# Nanobody edits against ribosomal protein L31e

The target is 50S ribosomal protein L31e from unclassified Candidatus Bathyarchaeota: MSLVMVRIPKKIAKQWVLRHEKDGLDEYNISIFLKLQYELKNYELTPERLLLFTMHFQKRGGQPMRAKLWVRERKINDVVELILIRAHAEPL

The starting nanobody, numbered sequentially along its chain: EVQLQASGGGLVQAGGSLRLSCAASGRISSDSVMAWFRQAPGKEREFVTAIDWDDGSTSYTDSVKGRFTISRDNAKNTVYLEMNSLKPEDTAVYYCATNVPTPIFRVNDPKEYNYWGQGTQVTVSS

Predicted structure:
Amino acid sequence: MSLVMVRIPKKIAKQWVLRHEKDGLDEYNISIFLKLQYELKNYELTPERLLLFTMHFQKRGGQPMRAKLWVRERKINDVVELILIRAHAEPL
Amino acid sequence: EVQLQASGGGLVQAGGSLRLSCAASGRISSDSVMAWFRQAPGKEREFVTAIDWDDGSTSYTDSVKGRFTISRDNAKNTVYLEMNSLKPEDTAVYYCATNVPTPIFRVNDPKEYNYWGQGTQVTVSS
């Protein structure tokens, strides 16, 4: 199995992730979700890929939310880097 | 179930323009992507462009950036592809497609898409 690493650019972390902390989002749960969903997906040999993840999140007693996470997949040797390039969230 | 109907193809000279339409019957999920793929004779189906049904975000393969524009009209349940500065290399059958949402989706991979239109032929003469 390849090592999977997640990269969240500082702009997205400071602007988008922090804005949704009140809704139950943080960088850790994004990273865990991306790694788990990526490792669960059956993968066939394909060229360089753009991935779209759909993630649900909710603070206890709060508004359930849906995030769309656009991720660029980069594979170098046995390392896979998942780079979050665009994100959007709305209420369910 | 979603049924897709692609239309608008034709014969055009290099440098010309065409506008393709993809009309959907049935509901498209707000989590879904609408995409155009194309297939030239003897080649595999390749990704051209996609639009997020909810927020309108777009993605384009490099060879069409600046020349093609995807858009959507949610009220008409329709996606459009405006093709400008057409080249002979753009000659292909163009297919529209959409997906059933999953937690992870490979946007450029035709195997990820569940519903396909029949295609419309675009022929660009030199």

Every structure and binding outcome here is computed rather than measured.

1. What does N108H, in the binder's CDR3, do to the starting design? Predicted affinity increases, and this candidate becomes the baseline. N108 only grazes the target's E48, R49 and L50, whereas histidine rests against L50. Its flat ring probably covers that hydrophobic strand residue better than the small amide does.

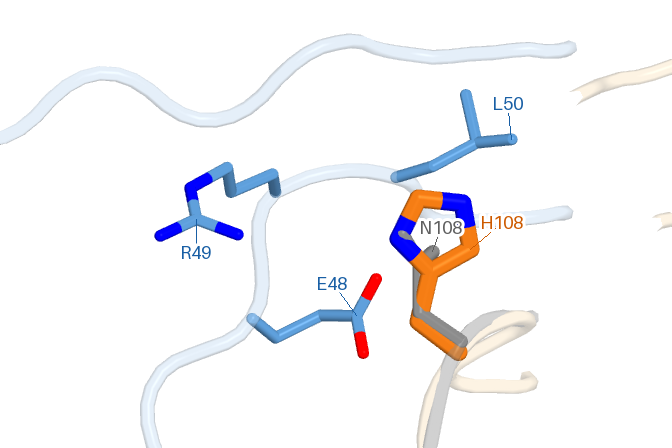
N108H near target residues E48, R49 and L50, with the old side chain gray, the new one orange and the target's residues blue. Dashes in these pictures mark polar contacts in a single prediction; some don't hold up in repeat predictions, and the text doesn't count them.

2. How does the baseline respond to S30V in CDR1 with P103F and F105P in CDR3? Predicted binding is greatly reduced, and no reliable pose emerges. In the baseline, S30 hydrogen-bonds to the target's R66 and K68, while P103 and F105 pair backbone to backbone with target strand residues T54 and L52. Proline has no backbone NH, so F105P could disrupt that pairing, though no edit is tested alone.

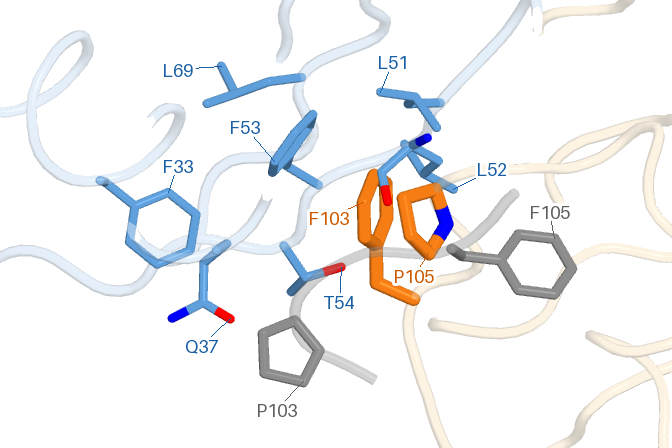
P103F and F105P, laid onto the baseline's pose, with target residues F33, Q37, L52, F53 and T54.

3. What follows from pairing S57G in CDR2 with V107W in CDR3? The pair is predicted to diminish binding sharply, leaving the complex uncertain. S57 touches the target's W70 and hydrogen-bonds to R86. V107 makes a backbone hydrogen bond with target L50 and nestles against L50 and W70. Tryptophan may be too bulky there, but the loss of serine is a competing explanation.

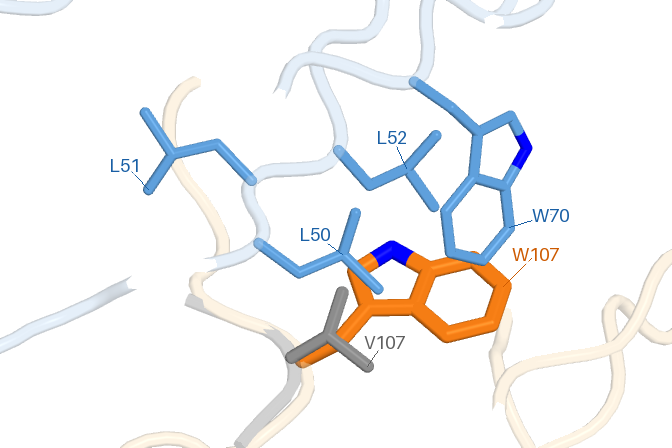
V107W, laid onto the baseline's pose, with target residues L50, L51, L52 and W70.

4. What is the effect of P103G alone? Predicted affinity decreases steeply, and the binder cannot be placed reliably. P103 leans on Q37 in a target helix while its backbone bonds to target T54. Glycine removes the side chain and frees the backbone, which may loosen the loop where it meets the strand.

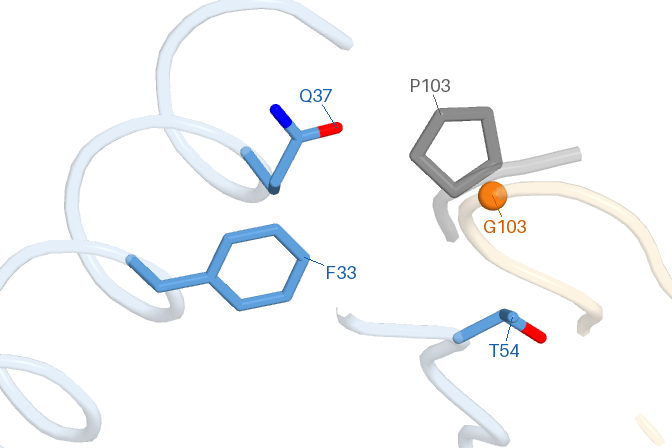
P103G with target residues F33, Q37 and T54.

5. How do T58Q in CDR2 and I104G in CDR3 fare? They are predicted to be very harmful, with no dependable pose. T58 only brushes the target's R86, but I104 sits among target residues Q37, Y38, K41 and F53, between helix and strand. Emptying that pocket is the likelier cause, although the edits are not separated.

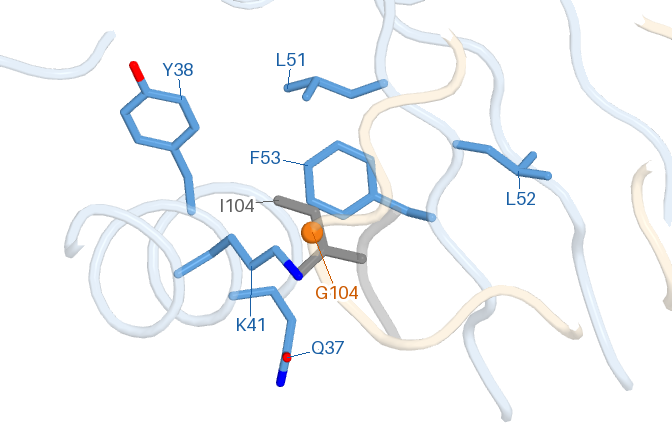
I104G, laid onto the baseline's pose, with target residues Q37, Y38, K41 and F53.

6. What happens with D55I in CDR2 and D109P in CDR3? Predicted binding is much reduced, and the pose is unresolved. D55 lies at the fringe of the target's H88, and D109 at the fringe of its T46 and E48, so these faint contacts do not explain the result. Proline might distort CDR3, or losing negative charge might matter on this largely basic surface.

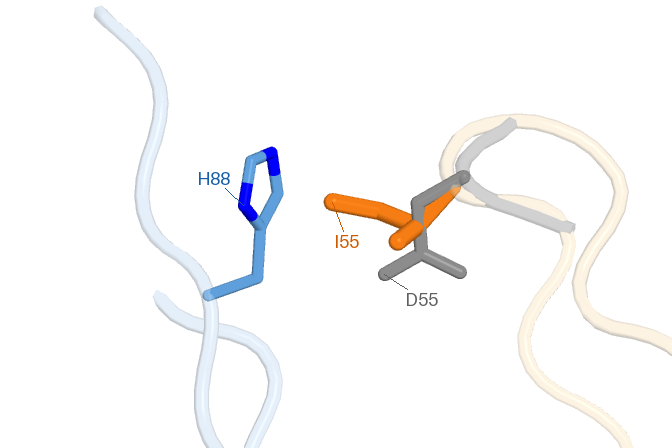
D55I, laid onto the baseline's pose, with target residue H88.

7. Where does D52S in CDR2, combined with V107S and E112Q in CDR3, lead? The set is predicted to weaken binding severely and yields no trustworthy complex. It removes the carboxylates that form salt bridges from D52 to target K68 and from E112 to target K41. It also puts a polar side chain against the target's L50 and W70. Any of these changes could contribute.

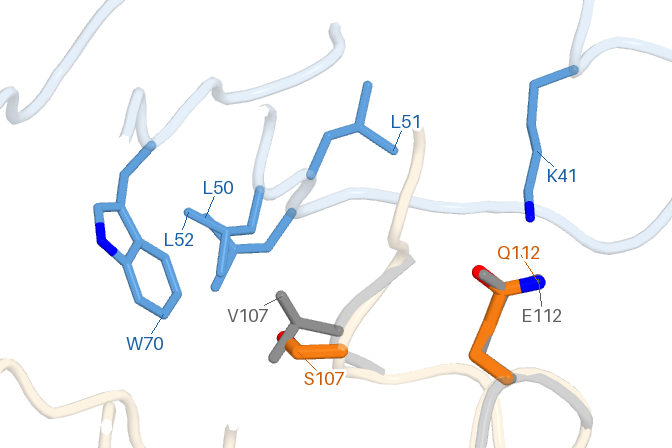
V107S and E112Q, laid onto the baseline's pose, with target residues K41, L50, L52 and W70.

8. What does P103R do in CDR3? Predicted affinity decreases. Arginine keeps the contact with target Q37 and the backbone bond to T54, but the binder shifts nearby: I104 trades target Q37 for Y43, and E112 loses its salt bridge to target K41. A long, positive side chain may unsettle the loop beside this helix.

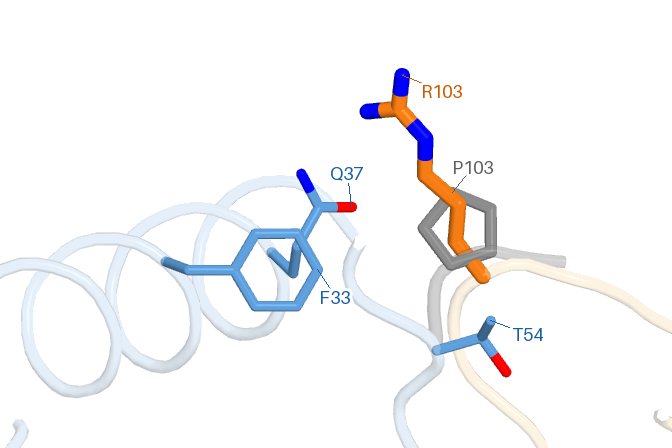
P103R with target residues F33, Q37 and T54.

9. How does S57G in CDR2 perform with F105L in CDR3? Predicted binding is improved, and both edits enter the baseline. L105 keeps the backbone bond to target L52 without phenylalanine's side-chain contact. G57 gives up the hydrogen bond to target R86, while the binder's D55 gains contact with target K68 and a hydrogen bond to W70. The binder's D31 and V107 lose some packing. CDR2 may settle more favorably, but neither edit can claim the gain alone. Tolerance of S57G here points to V107W as the problem in candidate 3.

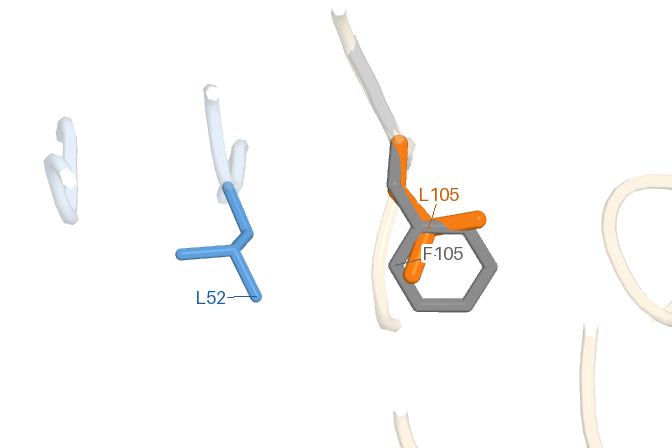
F105L with target residue L52.

10. What comes of D55E in CDR2 with H108D and E112D in CDR3? Together they are predicted to boost binding, and all are carried forward. E55 retains the contacts with target K68, H88 and W70, and D112 retains the salt bridge to K41. D108 hydrogen-bonds to the target's R49 and the backbone of L50. The binder's D109 now forms a salt bridge with R49, and its V107 regains target W70. An acidic patch facing R49 plausibly helps, though the edits share the credit.

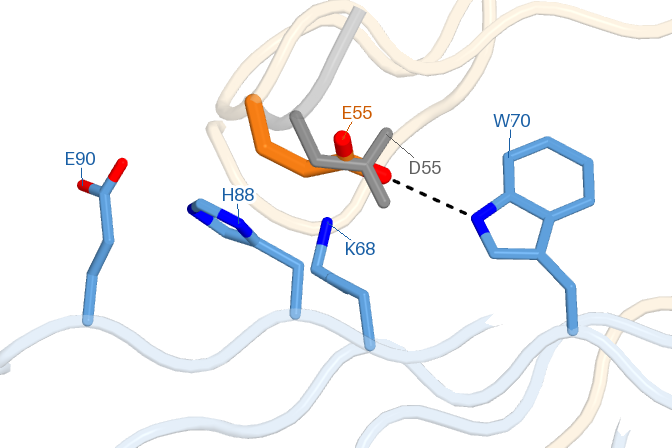
D55E with target residues K68, W70, H88 and E90.

11. Does S30G in CDR1 change anything? Predicted binding is essentially unchanged, so the baseline keeps serine. Position 30 now bonds to target K68 through its backbone, which glycine does equally well. New contacts from the binder's D31 to target H56 and from its D54 to target R66 bring no clear benefit.

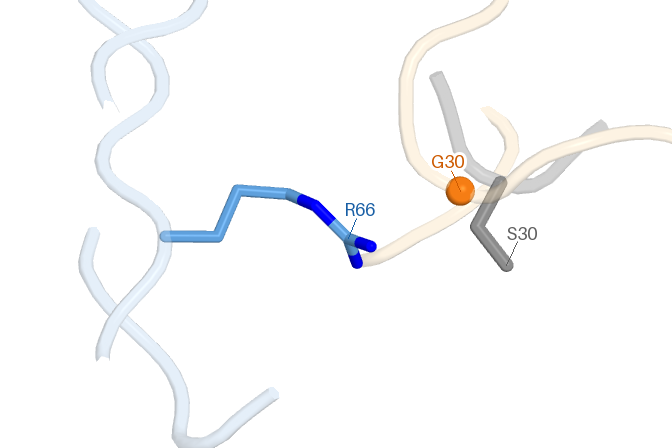
S30G with target residue R66.

12. What is the result of I104F in CDR3? Predicted affinity decreases drastically, and no credible pose remains. Isoleucine fits among the target's Q37, Y38, K41 and F53. Phenylalanine is also hydrophobic, but larger and flat, which suggests that this pocket selects for shape as well as oiliness.

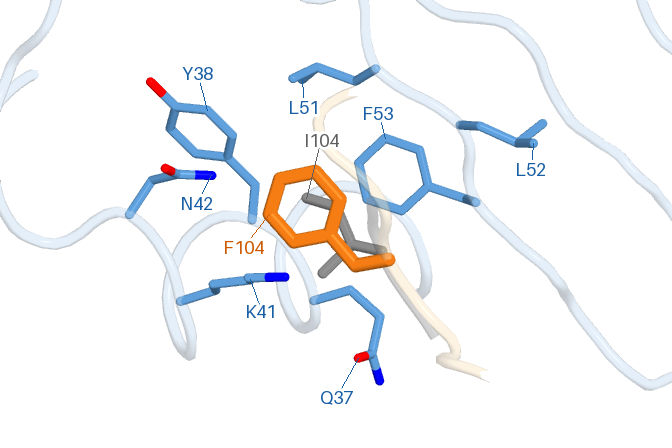
I104F with target residues Q37, Y38, K41 and F53.

13. How does D31H in CDR1 work out with R106S and V107Y in CDR3? The combination is predicted to be highly harmful, leaving the binder's position uncertain. D31 has a salt bridge to target R66, R106 lies along target K41, R49 and L51, and V107 fits against target L50, L52 and W70. Lost charge pairing, lost packing and crowding by tyrosine are all possible causes.

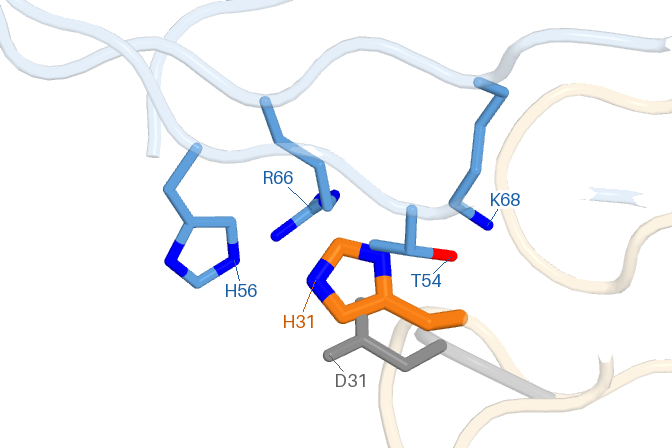
D31H, laid onto the baseline's pose, with target residues T54, H56, R66 and K68.

14. What do D31E in CDR1 and D54G in CDR2 do together? They are predicted to be harmless but no real help, and the baseline stays. E31 keeps the salt bridge to target R66 and adds a hydrogen bond to H56. G54 loses its own bridge to R66 but also ends a like-charge approach to target E90. The binder's E55 loses its bond to target W70. Gains and losses may cancel.

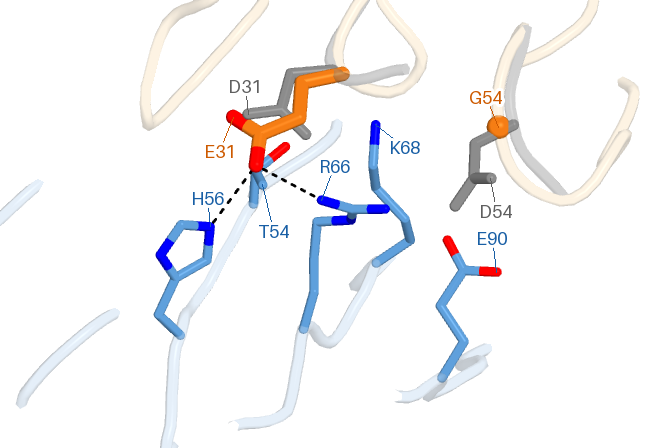
D31E and D54G with target residues T54, H56, R66, K68 and E90.

15. What about D54Y and G57E in CDR2 with I104L in CDR3? Predicted binding is reduced. E57 gains a salt bridge to target R86, but Y54 gives up the one to R66 and rests on E90. The binder's E55 loses target K68 and W70 and comes near the like-charged E90, while its T58 loses a backbone bond to R86. In the target's pocket, L104 loses Y38 but gains L51 and a backbone bond to K41. Either loop could account for the decline.

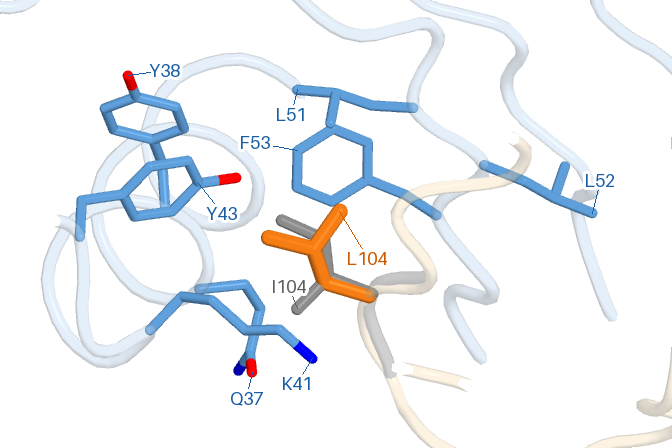
I104L with target residues Q37, Y38, K41, L51 and F53.

16. How do S30Q in CDR1 and D108Y in CDR3 compare with the baseline? They are predicted to weaken binding greatly. Q30 preserves the backbone bond to target K68. Y108 still touches target R49 and L50 but loses aspartate's hydrogen bonds, and the binder's D109 comes close to the like-charged target E44. D108Y looks the likelier cause: histidine's ring is accommodated here, but tyrosine may be too large.

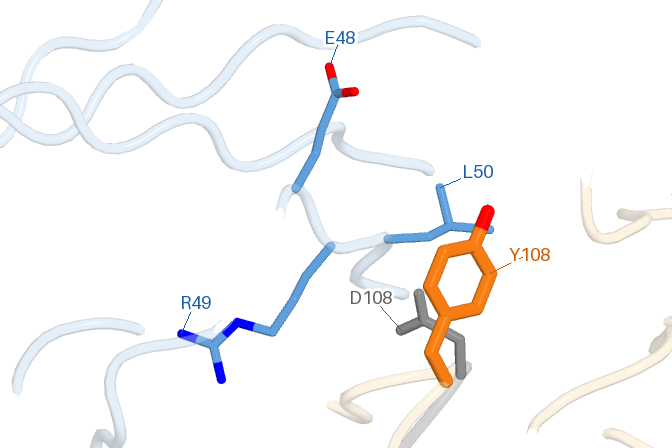
D108Y with target residues E48, R49 and L50.

17. What follows from G57I in CDR2 with P103E and D109S in CDR3? Predicted affinity decreases sharply, and no pose is convincing. Isoleucine adds bulk near the target's W70 and R86, glutamate replaces the proline against target Q37, and serine cannot keep the salt bridge to target R49. Their separate effects are unknown.

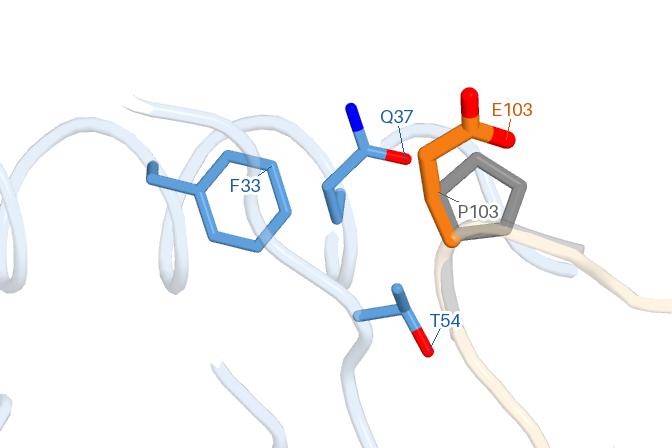
P103E with target residues F33, Q37 and T54.

18. How does D52S in CDR2 behave alongside P103Y in CDR3? Predicted binding is about unchanged, and neither edit is kept. S52 loses the salt bridge to target K68, but the binder's D31 takes it up. Y103 preserves the contact with target Q37 and the backbone bond to T54, and also reaches F33. Proline is therefore not indispensable, and a ring lying against the helix may be what suits this site.

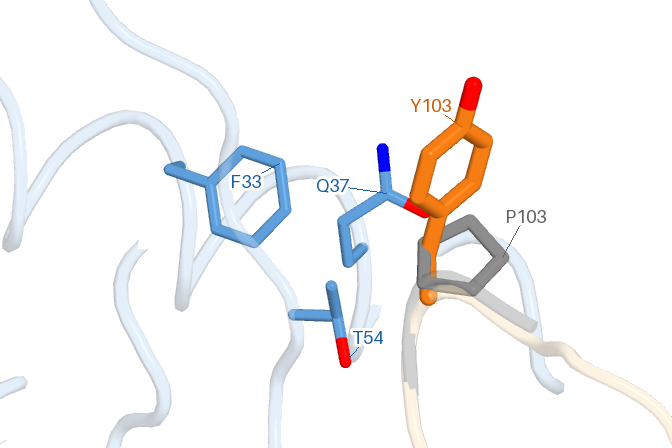
P103Y with target residues F33, Q37 and T54.

19. What does S59N do in CDR2? It is predicted to diminish binding substantially. S59 only skims the target's L50 and W70, whereas asparagine presses against both, and the binder's D108 gains a salt bridge to target R49. These added contacts do not explain the loss, though a polar amide may sit poorly on that hydrophobic patch.

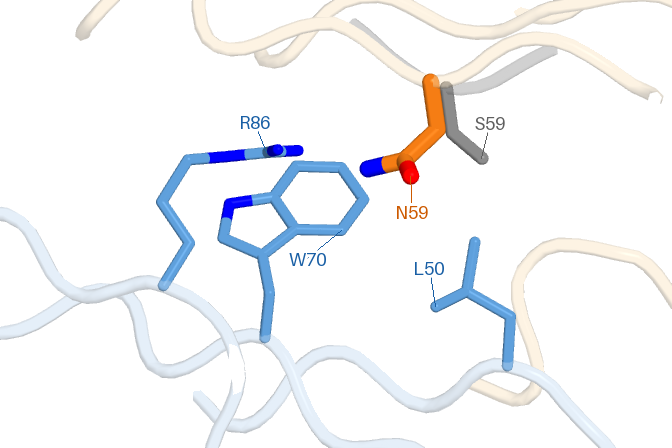
S59N with target residues L50, W70 and R86.

The best design overall is candidate 10, carrying D55E, S57G, F105L, N108D and E112D, with predicted binding much improved over the start: EVQLQASGGGLVQAGGSLRLSCAASGRISSDSVMAWFRQAPGKEREFVTAIDWDEGGTSYTDSVKGRFTISRDNAKNTVYLEMNSLKPEDTAVYYCATNVPTPILRVDDPKDYNYWGQGTQVTVSS

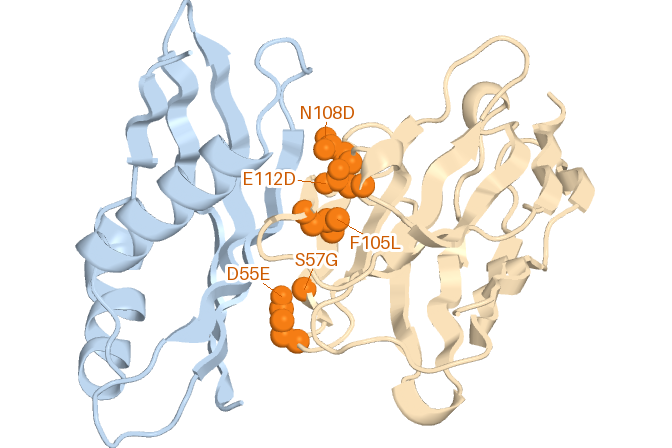
The whole final complex, with the target pale blue, the binder pale orange and the side chains that differ from the start as orange spheres.

The predictions favor a binder whose CDR3 runs along the target's strand, with the backbones of positions 103, 105 and 107 bonding to target T54, L52 and L50. Proline suits 103, and tyrosine is tolerated alongside D52S. Isoleucine is preferred at 104, in the pocket formed by target Q37, Y38, K41 and F53. Leucine serves at 105, and compact valine at 107 covers target L50, L52 and W70.

Around this core, the predictions favor acidic side chains facing the target's basic ones: D108 and D109 at R49, D112 at K41, D31 and D54 at R66, and D52 and E55 at K68. Some appear dispensable when a neighbor serves the same target residue. Small residues suit binder positions 57 and 59.

The clearest edits to avoid, each predicted to be harmful alone, are P103G, P103R, I104F and S59N. Combined edits also argue, less firmly, against glycine at 104, proline at 105 or 109, aromatics or serine at 107, and tyrosine at 108.